# A nanobody against a putative zinc ribbon protein

Our target is a putative zinc ribbon domain-containing protein from Eubacteriales, possibly just one domain of it. The site is a largely hydrophobic group of helices, with a short strand alongside and polar residues at the rim.

Here is the target: MKICIACGMPMKKKEDYAMEDESKDYCIYCARPDGSMQSYEEKLMGMTEFIIRTQGLDKEAAENAAKGMMEKLPAWK

And here is our starting nanobody: QVQLQESGGGSVQAGGSLTLSCAASGYTDDIFAVGWFRQAPGKENEGVAAIFGVVGVTTYADSVKGRFTISRDNAKDTVYLRMNSLKPEDTAIYYCASTTKFDPYDDKYEYWGQGTQVTVSS

Predicted starting complex, target first:
């Protein structure tokens, strides 16, 4: 089981990987439609929105949490 | 599938402390995030705290920052919520929840426990 370098999601099944390609090191939720990895700004927006919807934090708090996660992940160091 | 069981709820006086536990079983290797939520009588369910990813980044609602601490023991597949300086406003049923994925279109976690009551008297 690999960990997505961009968001930290565990990738256990082929369908978790970008383009269902187990040679990728990022997950389907961090891929663009063409299979390339999202930019920092794209991923930050997506993570921020996830935190807002699932935890109910305000935007500034959610964005700070998303930045905190991203700065510790391999894709963004 | 994942099963979650909360424990540690109870009654305390204002200013007191409690620690809640969320024990996970089943396919726990897949867990990406665990969150604590609460629902007080007549109010909507609200997020309290969460811990994300292998790195273990934590988040807190403003109402509990500085008083509550979420932590994780991966060896026991258990997440804790240490609650200090409790207030009557913290009275609620507390739920733990988990999710296996970071889907930007999800609006709630995938798996939920049954809840544990916390009551704080003045």
């Amino acid at each position: 089981m690999k960990i997505c370098i961009a968001c930290g999601m565990p990738m256990k099944k082929k369908e978790d990987y970008a383009m269902e390609d187990e040679s990728k090191d990022y997950c389907i939720y961090c891929a663009r439609p063409d299979g390339s990895m999202q930019s920092y700004e794209e991923k930050l927006m997506g993570m921020t929105e996830f935190i807002i919807r699932t935890q109910g934090l305000d935007k500034e708090a959610a964005e700070n949490a998303a930045k905190g996660m991203m700065e510790k992940l391999p894709a963004w160091k | 599938q994942v099963q979650l069981q909360e424990s540690g709820g109870g009654s305390v006086q204002a200013g007191g402390s409690l620690t809640l536990s969320c024990a996970a079983s089943g396919y726990t290797d897949d867990i990406f995030a665990v969150g604590w939520f609460r629902q007080a009588p007549g109010k909507e369910n609200e997020g309290v705290a969460a811990i994300f990813g292998v790195v273990g980044v934590t988040t807190y609602a403003d109402s509990v920052k500085g008083r509550f601490t979420i932590s994780r023991d991966n060896a026991k597949d258990t997440v804790y919520l240490r609650m200090n300086s409790l207030k009557p406003e913290d009275t609620a049923i507390y739920y733990c929840a988990s999710t296996t994925k970071f889907d930007p279109y999800d609006d709630k976690y995938e798996y939920w426990g049954q809840g544990t009551q916390v009551t704080v008297s003045s």

We number sequentially along each chain. Every structure and binding effect here is a model's prediction, not an experimental finding. Each round changes the best design so far and is judged against it. Changed positions always belong to the binder, and the residues they touch belong to the target.

## CDR3 and the target's R53

We begin with Y to L at position 105, in CDR3, where the tyrosine only grazes the target's R53. For this binder, the change is predicted to help binding, so we keep it. Leucine grazes R53 too, and the contacts don't explain the gain.

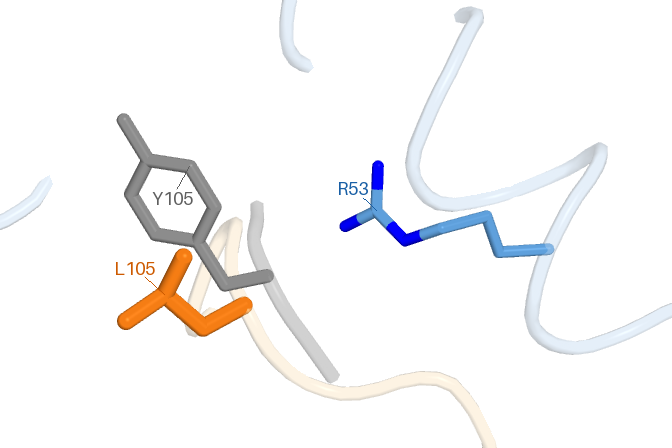
Y to L at position 105 beside the target's R53, with the old side chain gray, the new one orange and target residues blue. Throughout, dashed lines are the polar contacts of just the one model drawn; the description keeps to bonds found in a majority of the models.

Next is D to A at position 107, whose aspartate rests against R53. This variant is expected to bind on par with the best design so far, and we keep aspartate. Alanine touches F50 and R53, while the binder's K101 loses M9 and its D106 loses a backbone hydrogen bond to R53. Gains and losses may cancel.

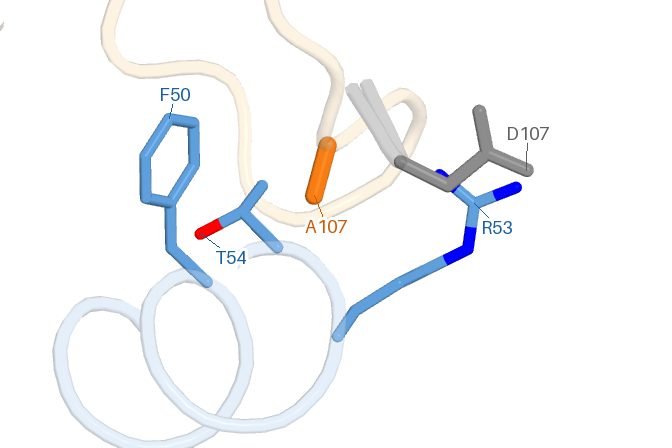
D to A at position 107, with the target's F50, R53 and T54.

Now take P to R at position 104. Proline lies against Y29 and makes a backbone hydrogen bond to R53. The modeled complex suggests that this change loosens binding. Arginine keeps the bond but trades Y29 for G46, and its long, charged side chain may fit poorly so near R53.

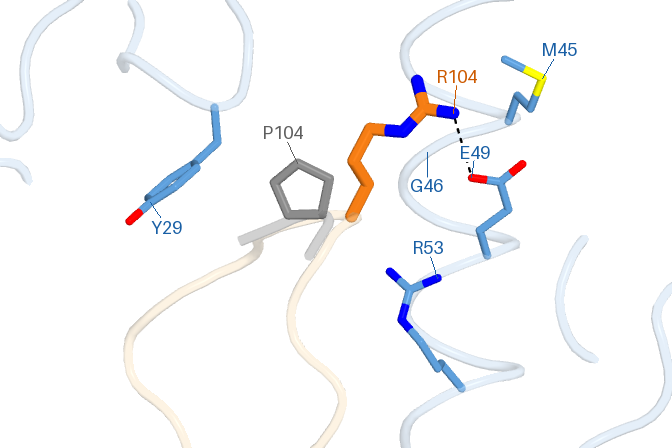
P to R at position 104, with the target's Y29, G46, E49 and R53.

## CDR2 and CDR3 against the helices

This round combines A to F at 50, F to E at 52 and V to A at 55, all in CDR2, with K to P at 108. The binder's A50 touches Q55, F52 touches I51 and M69, V55 touches K72, and K108 brushes T54. The variant is predicted to be a far weaker binder, and it cannot be placed reliably on the target. Putting a charge against hydrophobic I51 and M69 is one plausible cause among several.

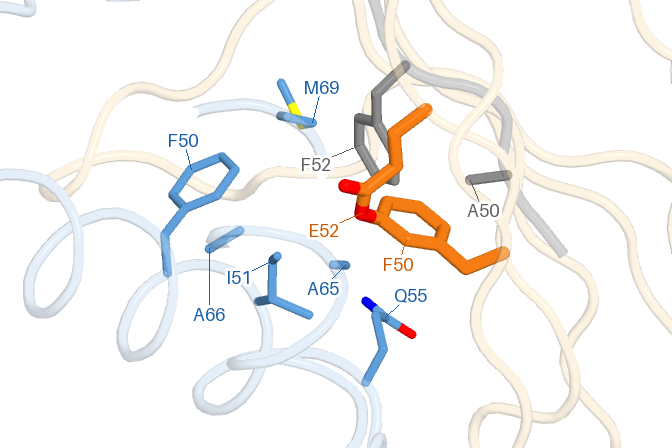
F to E at 52 and A to F at 50, with the target's F50, I51, Q55 and M69.

We turn to D to S at 30, F to L at 102, P to L at 104 and D to T at 107. D30 forms a salt bridge with K12, and F102 nestles among C7, K43, G46, M47 and F50. P104 and D107 sit as before. In the prediction, this variant shows reduced binding. The salt bridge disappears and L102 retains only M47 and F50, though L104 reaches G46, E49 and F50. Either loss could matter.

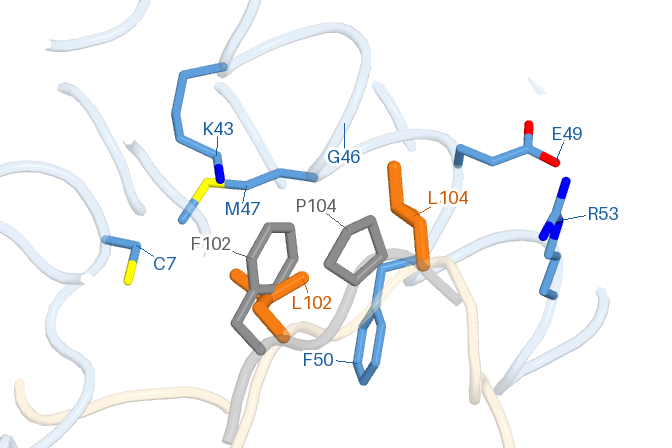
F to L at 102 and P to L at 104, with the target's C7, G46, M47, F50 and R53.

Consider T to W at position 59, where CDR2 meets L57. With this change, the complex is expected to form less readily. Tryptophan adds Q55, but the binder's A50 loses Q55 and its F102 loses C7. The bulky ring may shift the whole nanobody.

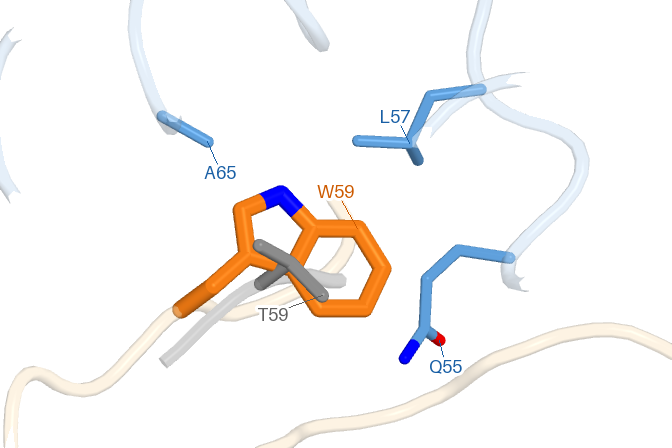
T to W at position 59, with the target's Q55, L57 and A65.

Back in CDR3, we try P to Y at position 104, replacing the proline that contacts Y29 and R53. The change is predicted to hinder binding severely, and no trustworthy arrangement emerges. Together with arginine, this suggests limited room for large side chains here.

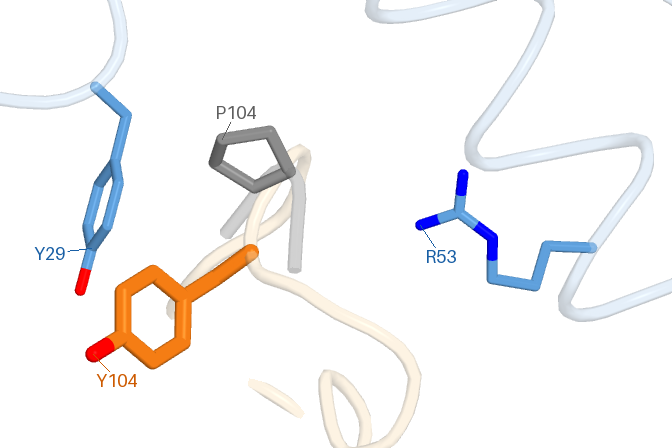
P to Y at position 104, with the target's Y29 and R53.

Nearby comes K to Y at position 101, where lysine lies along M9 and Y29. This variant is predicted to bind more weakly than the best design so far. Its placement is uncertain, but a stiff ring may be unable to follow the surface as a flexible chain does.

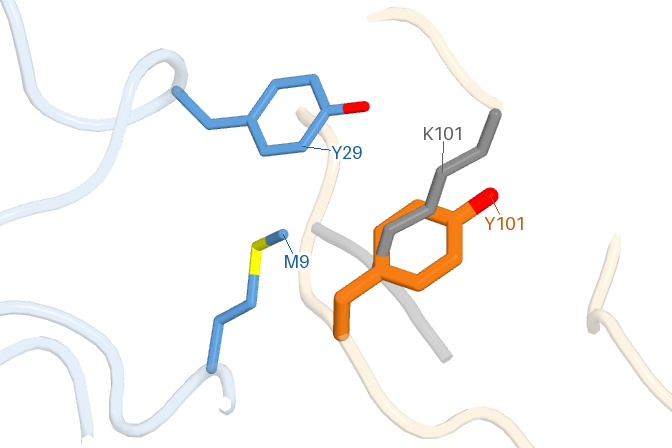
K to Y at position 101, with the target's M9 and Y29.

## CDR1 and the target's strand

In CDR1, we change F to L at position 32, whose ring rests on G8. The modeled complex suggests much tighter binding, and we carry leucine forward. It touches both G8 and M9, and the binder's F102 now reaches M69. Perhaps the smaller side chain lets these loops settle better.

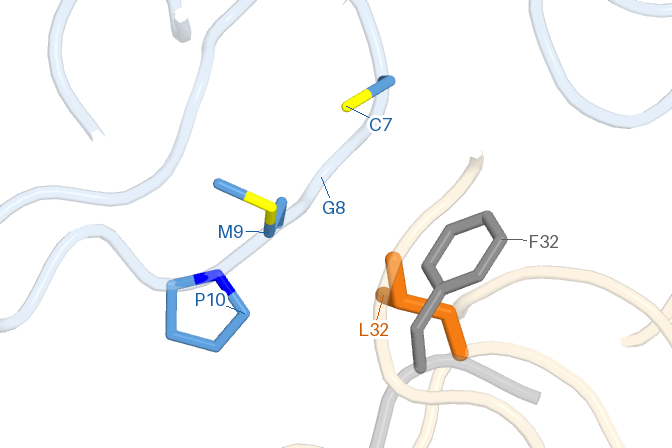
F to L at position 32, with the target's C7, G8, M9 and P10.

Now we combine G to D at 35, T to E at 59, F to K at 102 and D to N at 107. G35 skims Q55, T59 meets L57, F102 sits among C7, M47, F50 and M69, and D107 brushes R53 and T54. This is computed to be a much weaker binder, with no dependable docking. Burying lysine in a hydrophobic pocket would be costly, though we cannot single it out.

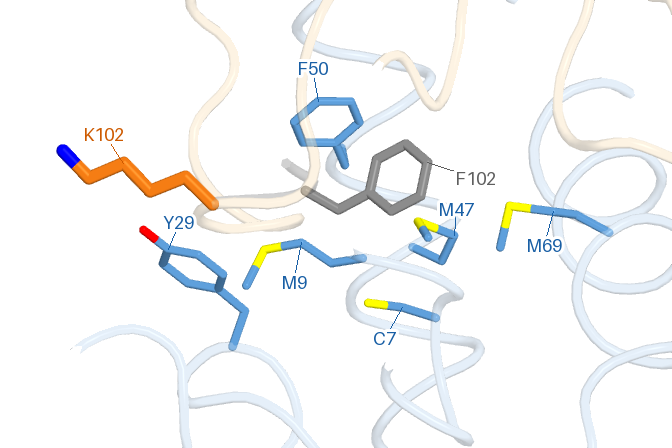
F to K at 102, laid onto the earlier design's pose, with the target's C7, M47, F50 and M69.

What about L to Y at position 32, where leucine covers G8 and M9? The variant shows sharply reduced binding in the prediction. Tyrosine keeps those contacts and hydrogen-bonds to the backbone of C7, but the binder's F102 loses C7 and its F37 loses T54. With these neighbors, the ring may disturb more than it adds.

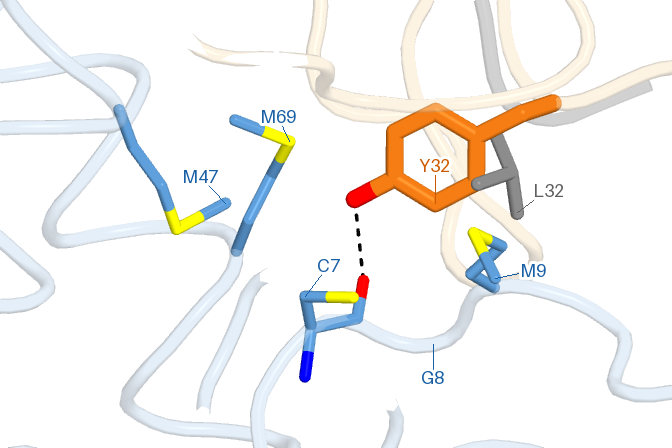
L to Y at position 32, with the target's C7, G8 and M9.

Next come D to Q at 29, L to I at 32, F to I at 102 and D to Y at 103. The binder's D29 skims P10, L32 covers the strand, F102 fills its pocket and D103 leans on the target's Y29. The complex is expected to form far less readily, and its geometry is unresolved. Isoleucine may underfill the pocket, but the other changes could also contribute.

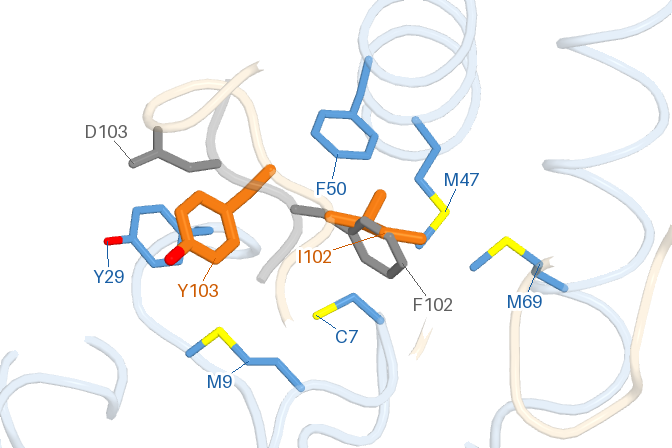
F to I at 102 and D to Y at 103, with the target's Y29, M47, F50 and M69.

Then we try G to Y at position 35, where glycine lightly meets Q55. This change is predicted to hinder binding greatly, leaving no credible placement. Glycine has no side chain, so there may simply be little space here.

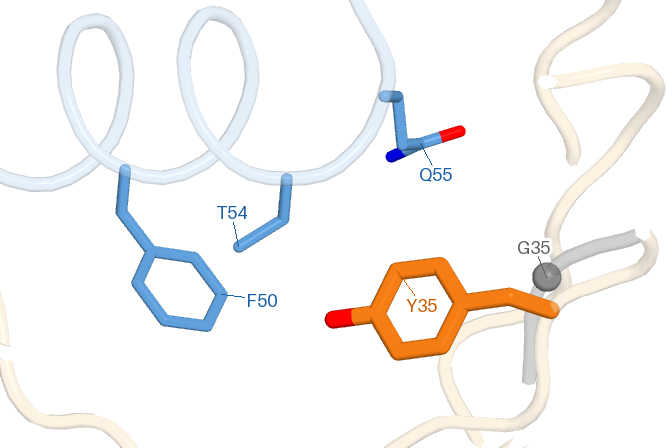
G to Y at position 35, with the target's F50, T54 and Q55.

## Across the loops

This round brings L to V at 32, T to A at 100, D to Q at 107 and Y to W at 109. L32 covers the strand, T100 grazes M9, D107 skims R53 and T54, and Y109 touches T54 and hydrogen-bonds to Q55. The variant is expected to bind far more weakly. Tryptophan lacks tyrosine's hydroxyl and valine has less reach than leucine, but without a reliable structure these are guesses.

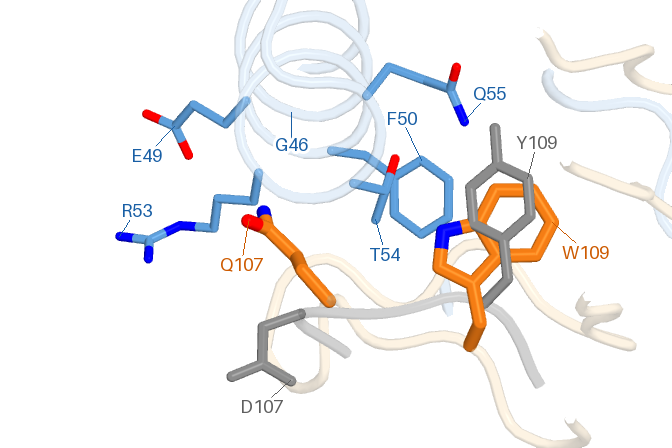
D to Q at 107 and Y to W at 109, with the target's F50, R53, T54 and Q55.

We move to T to M at 59, T to Y at 100, K to F at 101 and F to M at 102. The old residues meet L57, the edge of M9, Y29 and the hydrophobic pocket, respectively. Modeling suggests much looser binding and gives no settled arrangement. Rings at 100 and 101 may crowd the loop just as it loses the ring at 102.

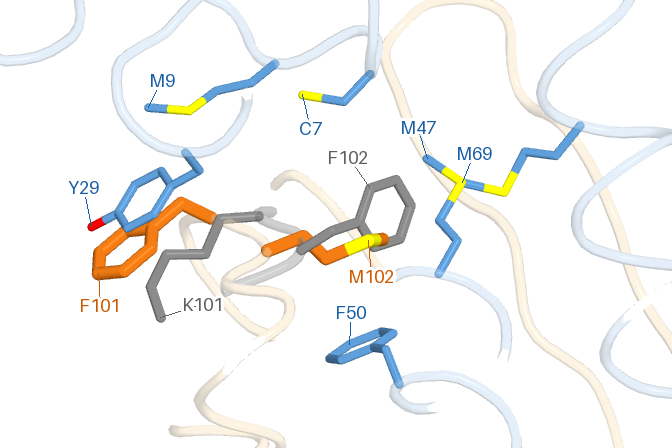
F to M at 102 and K to F at 101, with the target's M9, Y29, M47 and F50.

Now take L to Y at 32, G to I at 53, K to R at 101 and P to V at 104. L32 covers G8 and M9, G53 skims M69, K101 touches Y29, and P104 contacts Y29 and R53. This variant is predicted to be the stronger binder, and we keep all four changes.

Y32 hydrogen-bonds to the backbone of C7 and spreads across C7 through P10 and onto F50. R101 spans M9 and Y29, V104 touches G46 while keeping the backbone bond to R53, and I53 makes no lasting contact. The binder also gains contacts with M1 and I3, while its framework loses T54 and Q55. Tyrosine alone fared badly, so its partners presumably help accommodate it, though we cannot say which.

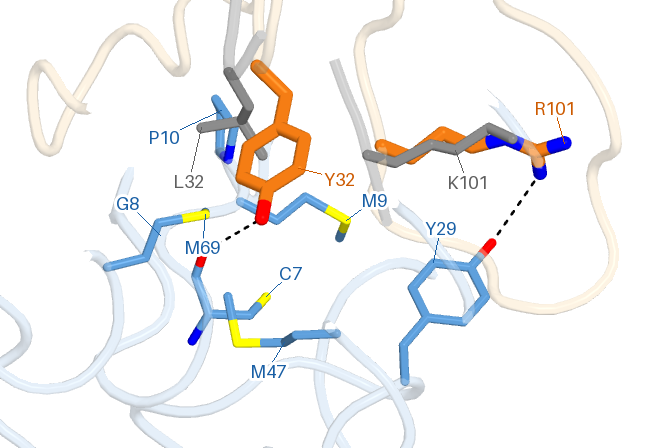
L to Y at 32 and K to R at 101, with the target's C7, G8, M9, P10 and Y29.

We follow with V to M at 34, V to L at 55, R to K at 101 and L to Y at 105. V34 has no stable target contact, V55 touches M69, K72 and L73, R101 spans M9 and Y29, and L105 grazes R53. The variant shows greatly reduced predicted binding. L55 loses K72, lysine only brushes its neighbors, and the binder's Y32 loses F50. Several small losses may add up.

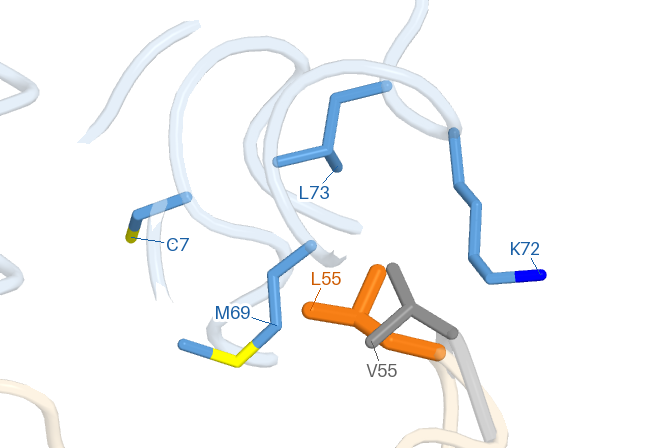
V to L at position 55, with the target's M69, K72 and L73.

## What this target wants

Our best design has Y32, I53, R101, V104 and L105. It is predicted to bind far better than the start, with a confidently modeled interface.

Here is its sequence: QVQLQESGGGSVQAGGSLTLSCAASGYTDDIYAVGWFRQAPGKENEGVAAIFIVVGVTTYADSVKGRFTISRDNAKDTVYLRMNSLKPEDTAIYYCASTTRFDVLDDKYEYWGQGTQVTVSS

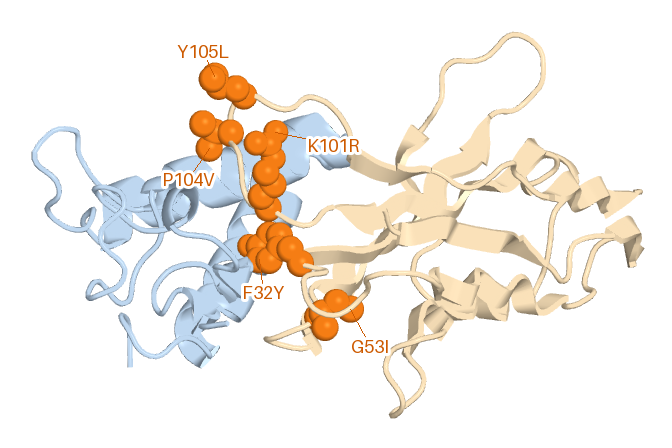
The whole final complex, with the target pale blue, the binder pale orange and side chains that differ from the start as orange spheres.

The predictions favor a hydrophobic center, with the binder's F102 against the target's C7, M47 and F50, and its F52 against F50, I51 and M69. Every replacement of these rings fared worse, though always alongside other changes. The binder's V55 and V57 extend that surface around M69 and K72.

Along the target's strand, they favor leucine at binder position 32, or tyrosine when accompanied by I53, R101 and V104. Position 101 suits a long, flexible, basic side chain, 104 a compact one, and 105 leucine over tyrosine. At the rim, the binder's D30 pairs with K12 and its D107 with R53, although alanine at 107 was tolerated earlier.

The predictions argue against large rings at binder positions 35, 59, 101 and 104, against arginine at 104 and, less certainly, against charges in the hydrophobic center.